# Where an antibody Fv meets LYR motif-containing protein 2: a walk through the interface

The target is LYR motif-containing protein 2 from Zygoptera (damselflies), possibly just one domain of it. The binder is an antibody Fv, VH plus VL, and numbering runs sequentially along each chain shown.

Target sequence: MAGKITPTLSLKQFMMRKQVLGLYRSILRTIREVPGEKNKKELKDWVRADFRSNMHVIDENAVKVLLQHGKTFQEELRRSLSMSR

Starting VH and VL: VH: EVKLLESGGGLVQPGGSLKLSCAASGFKDDLNALNWVRQAPGKGLEWIGEILEFINMKNYTPSLKDKFIISRDNAKNTLYLQMIKVRSEDTALYYCVRGGIKRMSIESWGQGTLVTVSA VL: QAVVTQESALTTSPGETVTLTCRSSTGGRPNAPNMNWVQEKPDHLFTGLIGGASNRLPGVPARFSGSLIGDKAALTITGAQTEDEAIYFCALIRLLGNVFGGGTKLTVL

The site is mostly helical and runs from about K38 to S80 of the target, with V34 and V57 in loops. It mixes greasy residues (L43, W46, V47, V65, F73, L77) with charged and polar ones (K38, E42, D45, D50, S53, H69, E76). In the starting design, VH F54 sat against N39 and L43, VH M57 against F73, E76, L77 and S80, and VH I101 and M104 against W46. VL L95 reached W46, V47, D50 and F73, while VL L96 covered H69 and T72. VH K65 paired with E76.

Everything below is computed: a structure prediction model's interface score, not an assay, decides whether a variant counts as an improvement, and the contacts are modelled too.

## CDR-L3 and CDR-H2 on the helices

The first variant was VH D30->P/VH F54->L/VL L95->F. Its predicted affinity was much lower, so the template stayed as it was. F54 and L95 both made broad contacts in the template, whereas D30 had no steady one. The model could not settle on a placement for the new side chains, so there are no new contacts to read. Perhaps the greasy replacements did not fit where the old ones had, but the three changes cannot be separated.

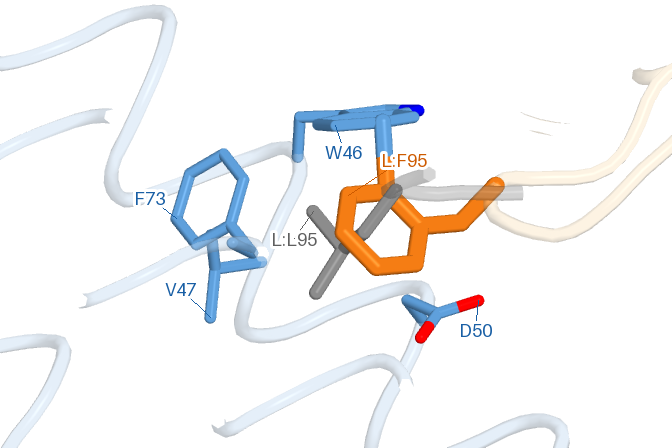
Close-up of VL L95->F, with the old side chain in gray, the new one in orange and target residues W46, V47, D50 and F73 in blue. The close-ups each come from a single predicted structure, whose polar contacts are dashed; the text goes by what most predictions agree on, which may be fewer bonds.

Next came VH F54->Y/VL P33->A/VL L95->N. Predicted affinity again fell a long way, and the template was kept. P33 had no steady contact to lose. At position 95, a greasy leucine beside W46 and F73 gave way to a polar asparagine, a plausible reason for some of the drop. No reliable pose came out, so that remains a guess.

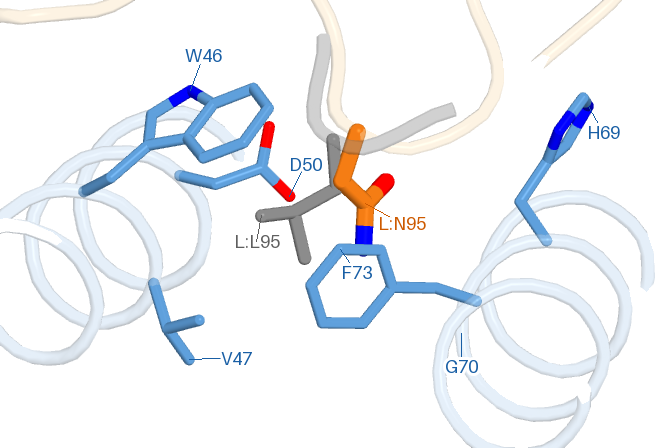
Close-up of VL L95->N, laid onto the earlier design's pose, with target residues W46, V47, D50, H69, G70 and F73.

The variant VH N32->Y/VL L96->V was predicted to bind more tightly, and it became the new template. Position 32 had no steady target contact before or after. At position 96, valine kept the packing on H69 and T72, added F73, and its backbone hydrogen-bonded to H69. Those gains probably outweighed two losses elsewhere: M57 packing on S80, and the VL N34 hydrogen bond to S53. The contacts point to L96->V, though the pair was never split.

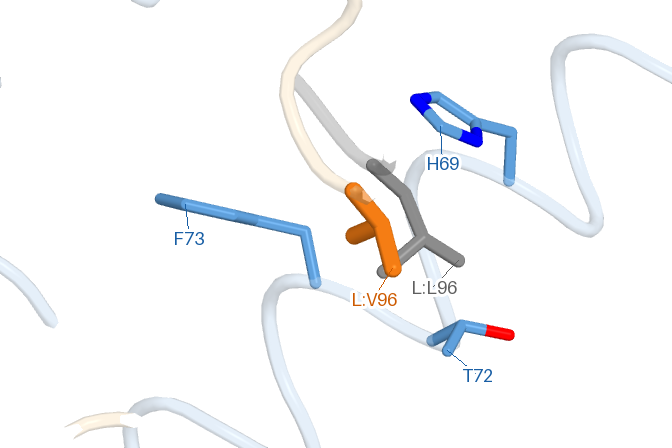
Close-up of VL L96->V, with target residues H69, T72 and F73.

## Both chains around W46

VH M104->R was tested alone, and its predicted affinity was higher, so arginine was carried forward. Methionine had only packed on W46. Arginine still packed there, added A49, and its side chain hydrogen-bonded to the backbone of W46. A long side chain that is both polar and charged can probably do more here than a purely greasy one. The cost was VH K102's packing on E42.

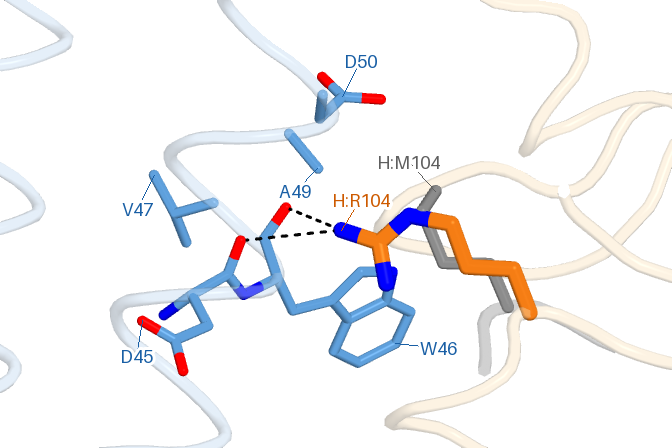
Close-up of VH M104->R, with target residues D45, W46, V47, A49 and D50.

VH L31->D/VH F54->Y/VL L95->Y had a much lower predicted affinity and was dropped. In the template, L31 packed on N39 and E42, F54 on N39 and L43, and L95 on W46, V47, D50 and F73. No dependable pose was found for the replacements. An aspartate at 31 would put a negative charge near E42, which may have hurt, but the tyrosines could be equally responsible.

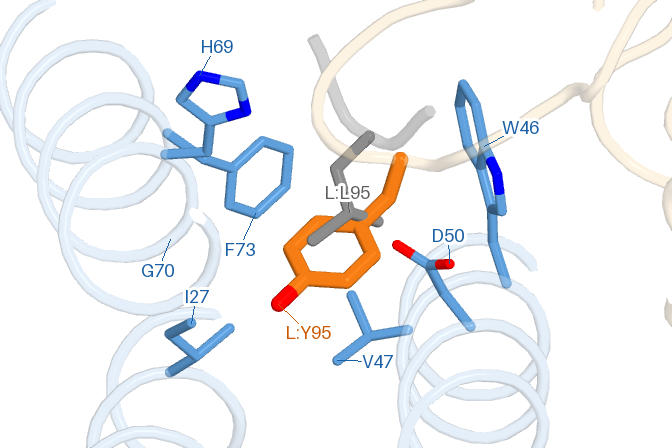
Close-up of VL L95->Y, with target residues I27, W46, V47, D50, H69, G70 and F73.

VH F54->Q/VH M57->A/VH I101->L also landed far below the template in predicted affinity, and the template did not change. F54 had covered N39 and L43, M57 had covered F73, E76 and L77, and I101 had packed on W46. Glutamine is more polar than phenylalanine and alanine much smaller than methionine, so lost greasy contact is a reasonable suspicion. The model gave no trustworthy pose to confirm it.

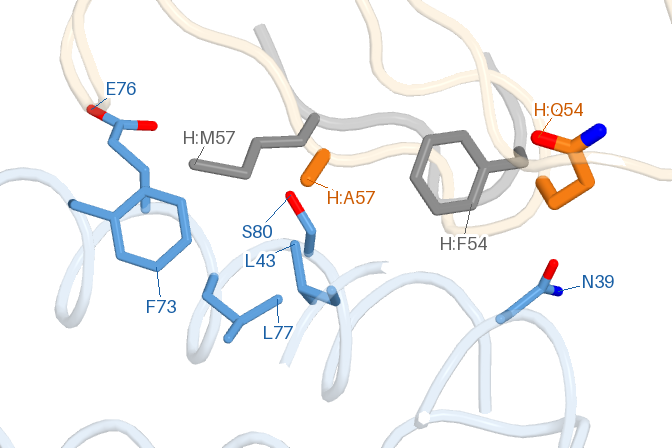
Close-up of VH M57->A and VH F54->Q, with target residues N39, L43, F73, E76, L77 and S80.

## CDR-H2 near S80, and CDR-L1

With VH N56->I, a single replacement, predicted affinity was lower, so asparagine stayed. This residue made only a faint contact with S80, and isoleucine's was just as faint. The contacts don't explain the drop.

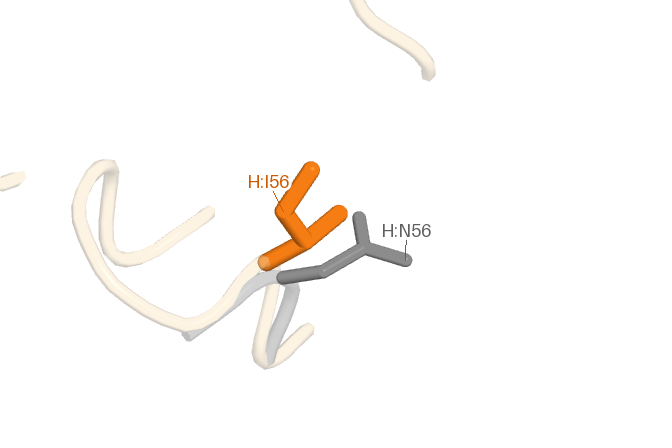
Close-up of VH N56->I, where no target residue is close enough to be drawn.

VL T26->I/VL L95->T was predicted to bind much more weakly, and the template stood. Isoleucine at 26 touched A62, V65, L66 and H69 only lightly, where threonine had packed on V65 and L66. Threonine at 95 held W46, D50 and F73 but lost V47. The R104 hydrogen bond to the backbone of W46 and the VL V96 backbone hydrogen bond to H69 vanished as well. A smaller, more polar residue at 95 may have loosened this region, but position 26 changed at the same time.

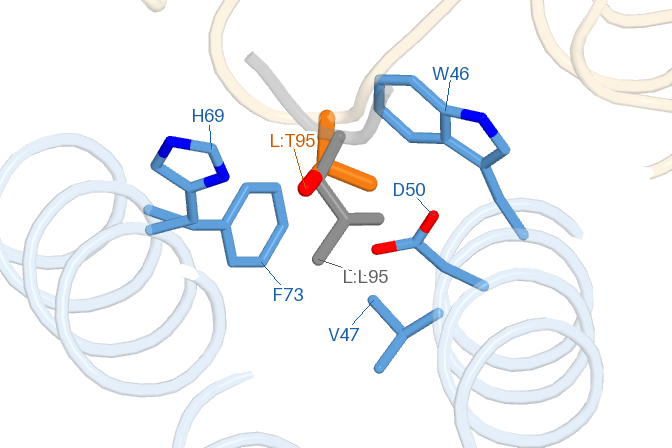
Close-up of VL L95->T, with target residues W46, V47, D50, H69 and F73.

VH D30->L/VH I55->P/VL N31->L came out with a far lower predicted affinity and was not kept. Before the change, D30 brushed K38, I55 hydrogen-bonded to S80 through its backbone, and N31 packed on S53. Proline has less backbone hydrogen-bonding capacity than isoleucine, which could have cost the S80 contact. With no settled pose, the other two replacements are just as open to suspicion.

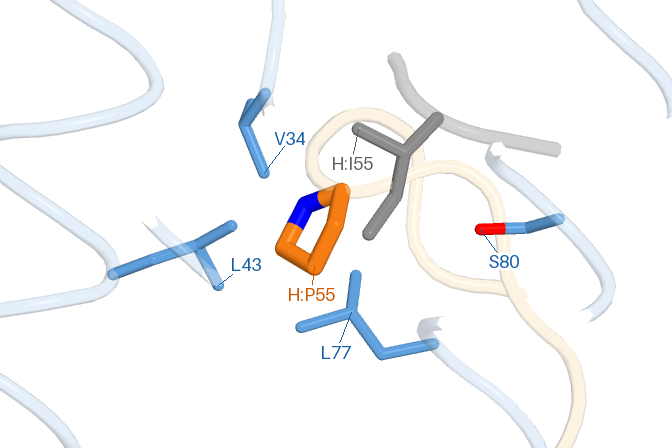
Close-up of VH I55->P, laid onto the earlier design's pose, with target residues V34, L43, L77 and S80.

## CDR-H3, CDR-H1 and the K38 end

VH I101->L on its own left predicted affinity essentially unchanged, and the template kept isoleucine. Both side chains packed on W46. They are greasy and of equal size, so near-equivalence is no surprise.

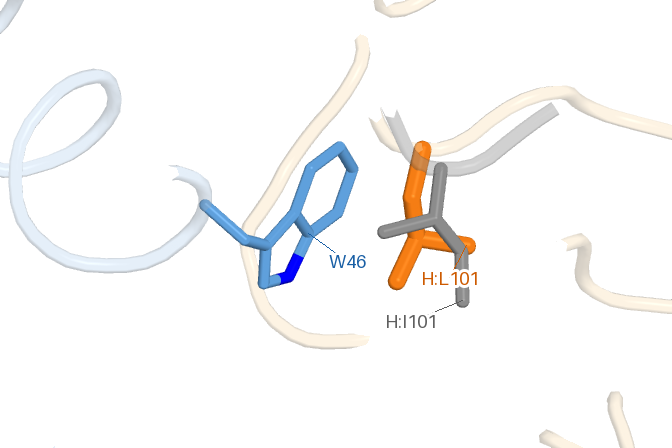
Close-up of VH I101->L, with target residue W46.

VH D29->Y/VH I101->Y dropped far below the template in predicted affinity, and neither tyrosine was retained. D29 had hydrogen-bonded to K38 through its backbone and I101 had packed on W46; both tyrosines lacked steady contacts. L31 also let go of N39 and E42. I55 swapped its backbone hydrogen bond to S80 for packing on P35 and S80, while F54 picked up V34. The larger, more polar tyrosine may have suited 101 poorly, but the pair can't be untangled.

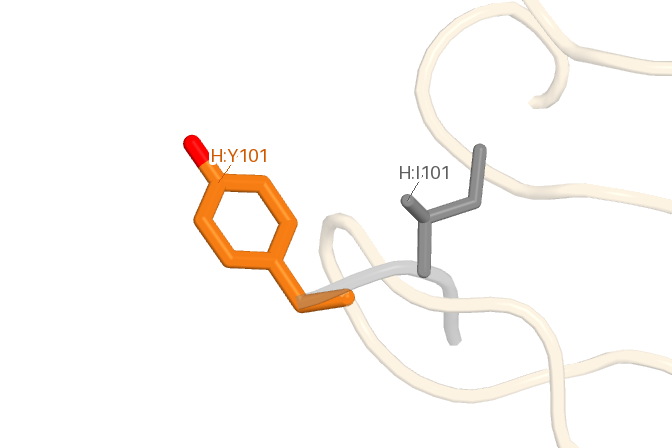
Close-up of VH I101->Y, with the old binder laid onto the new pose and no target residue close enough to be drawn.

VH F54->L/VL N31->D had a lower predicted affinity, so the template held. Leucine at 54 barely met N39 and lost L43, and aspartate at VL 31 lost S53. VH D30 gained a salt bridge with K38 but also sat near the like-charged E42. L31 moved from N39 to L43, and both the D29 backbone bond to K38 and the R104 bond to W46 disappeared. Leucine's smaller, non-aromatic side chain may explain the thinner contact at 54.

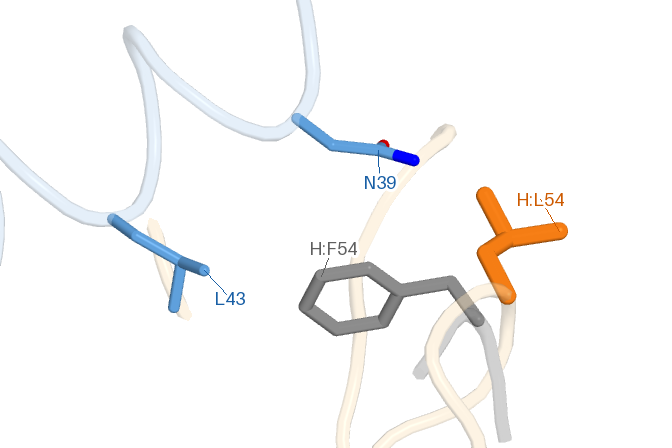
Close-up of VH F54->L, with target residues N39 and L43.

VH D30->F/VH R104->E was far down in predicted affinity and was rejected. Phenylalanine at 30 did pack on N39, but glutamate at 104 kept none of arginine's contacts with W46 and A49, and the whole pose shifted. With D45 and D50 close by, a negative charge at 104 was probably unwelcome, though D30->F may have contributed.

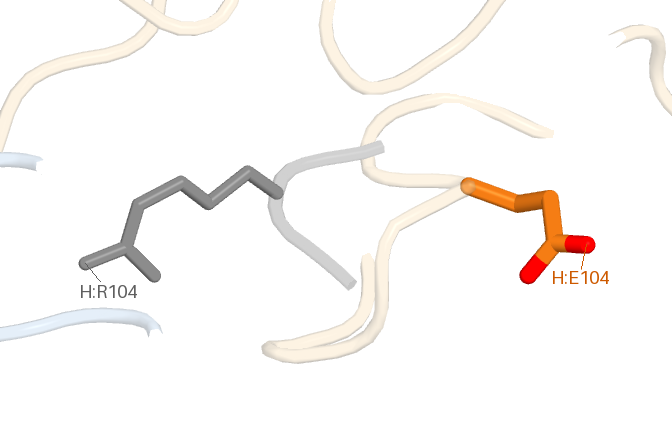
Close-up of VH R104->E, with the old binder laid onto the new pose and no target residue close enough to be drawn.

## CDR-L1 at A62 and V65

VH I101->L/VL T26->L/VL R94->V had a higher predicted affinity, and all three replacements went into the template. Leucine at 101 packed on W46 as before, and it had made no difference alone. Leucine at 26 packed on A62 and V65, a greasy match that may have helped. Valine at 94 still packed on H69. Elsewhere, I55 gained L43 and the L95 backbone hydrogen-bonded to W46, while L31 lost N39 and V96 its backbone bond to H69. K65 now also lay near the like-charged R79. The gain can't be assigned to one light-chain change.

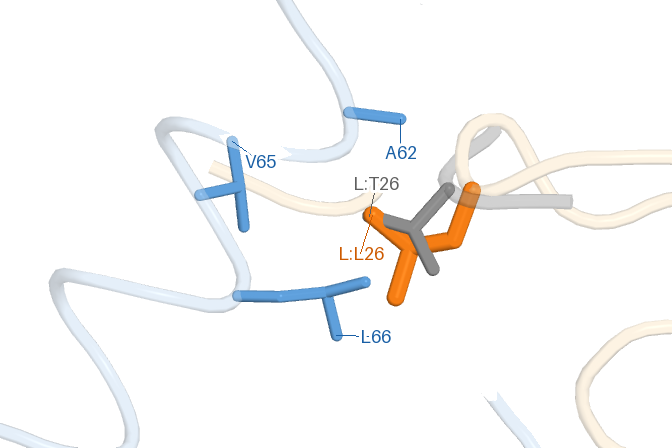
Close-up of VL T26->L, with target residues A62, V65 and L66.

VH L31->I/VH I55->T/VL L26->G was predicted to bind far more weakly, so the template was left alone. Isoleucine at 31 kept E42 but traded K38 for N39. Threonine at 55 only grazed V34, L77 and S80, losing L43 and the backbone bond to S80. Glycine at 26 touched nothing steadily, as expected without a side chain. The K65 salt bridge with E76 and the L95 backbone bond to W46 went too.

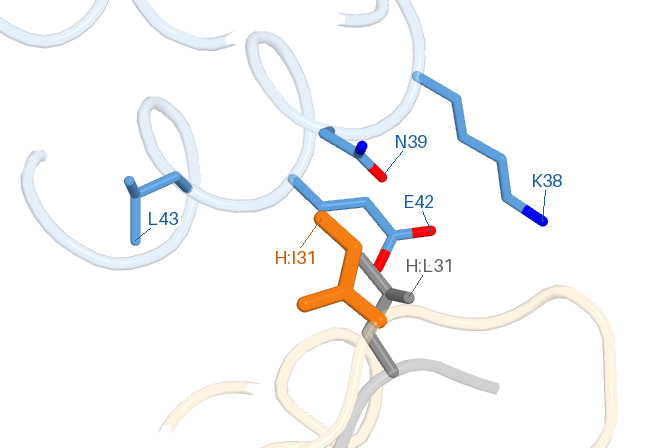
Close-up of VH L31->I, with target residues K38, N39, E42 and L43.

## CDR-H3 at E42, and the outer contacts

For VH K102->S/VL G28->A/VL P33->S, predicted affinity was higher, and the trio was carried forward. K102 had scarcely touched E42. Serine hydrogen-bonded to E42, including through its backbone, and packed on D45 and W46. Serine at VL 33 hydrogen-bonded to S53, where proline had made only slight contact; position 28 stayed out of reach. R104 gained hydrogen bonds to the A49 backbone and S53, though L95 lost its backbone bond to W46 and its packing on H69. Small polar side chains seem to suit these spots, but credit is shared.

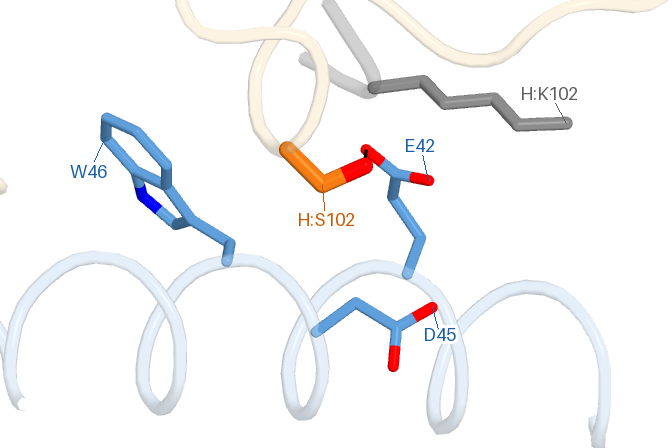
Close-up of VH K102->S, with target residues E42, D45 and W46.

VH F54->N/VL V94->R fell a long way in predicted affinity, and the template was unchanged. Asparagine at 54 barely reached N39 and lost L43. Arginine at 94 packed on H69 and hydrogen-bonded to it, so that contact actually grew. L101 and the S102 backbone both lost E42. Replacing an aromatic residue with a small polar one is the likelier problem, not a proven one.

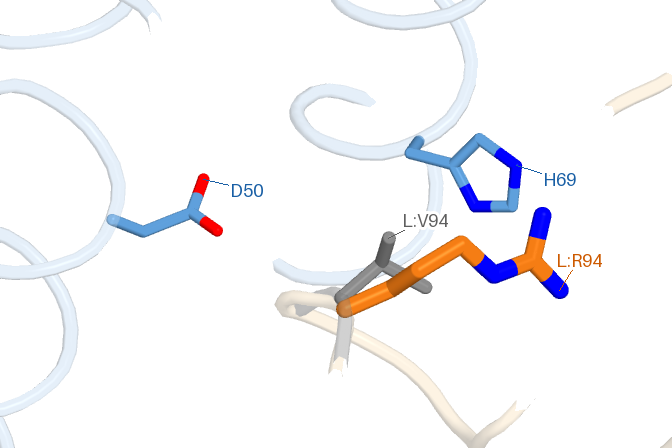
Close-up of VL V94->R, with target residues D50 and H69.

VH N59->L, made alone, gave about the same predicted affinity, and asparagine was retained. Leucine packed on F73 and E76, where asparagine had only grazed T72 and E76. M57 regained S80, but VL Q1 lost its hydrogen bond to H69 and V96 its packing on F73. Those losses may have cancelled the gains.

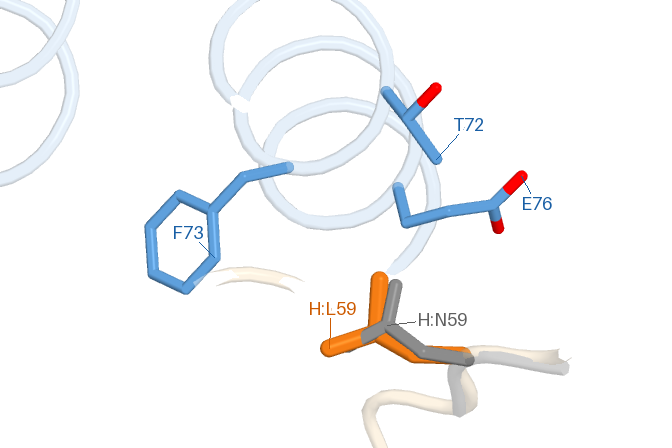
Close-up of VH N59->L, with target residues T72, F73 and E76.

## The best design and what this target wants

The best design overall is the template set by VH K102->S/VL G28->A/VL P33->S, and its predicted affinity is far higher than the starting design's.

Final VH and VL: VH: EVKLLESGGGLVQPGGSLKLSCAASGFKDDLYALNWVRQAPGKGLEWIGEILEFINMKNYTPSLKDKFIISRDNAKNTLYLQMIKVRSEDTALYYCVRGGLSRRSIESWGQGTLVTVSA VL: QAVVTQESALTTSPGETVTLTCRSSLGARPNASNMNWVQEKPDHLFTGLIGGASNRLPGVPARFSGSLIGDKAALTITGAQTEDEAIYFCALIVLVGNVFGGGTKLTVL

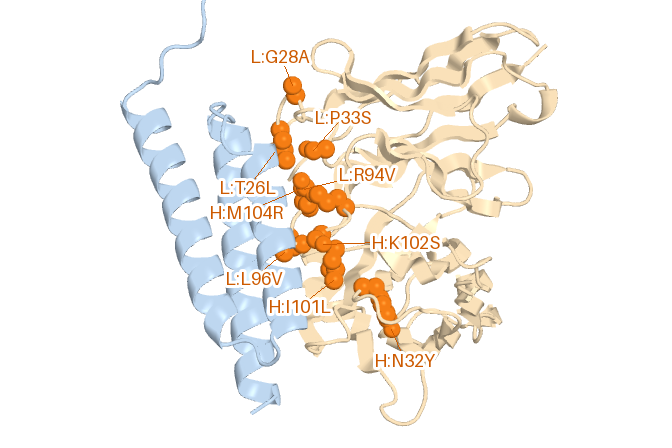
The whole final complex, with the target in pale blue, the binder in pale orange and the side chains that differ from the start as orange spheres.

The predictions favor a greasy core with polar contacts around it. VL L95 covers W46, V47, D50 and F73, and every variant that replaced it (F, N, Y, T) did much worse. VH F54, on N39 and L43, is similar: L, Y, Q and N all came with losses. Keep both, remembering that each of those replacements had company. The same caution covers VH L31, I55 and M57, where greasy side chains are favored and every change tried belonged to a losing combination.

At VH 101, isoleucine and leucine look interchangeable; tyrosine appeared only in a losing pair. VH 104 has the clearest lesson: arginine beat methionine on its own, and it ends up in a salt bridge with D50. Avoid an acid there. Serine at VH 102 suits E42, and serine at VL 33 suits S53, although they arrived together. In the light chain, valine at 96 and leucine at 26 fit their greasy or mixed surroundings, while VL 94 is less settled, since both arginine and valine can reach H69.

Leave VH N56 alone, because isoleucine lowered predicted affinity there with no visible cause. VH N59 tolerates leucine without benefit. Above all, added contacts are not enough if they disturb the grip on W46, E42 and H69.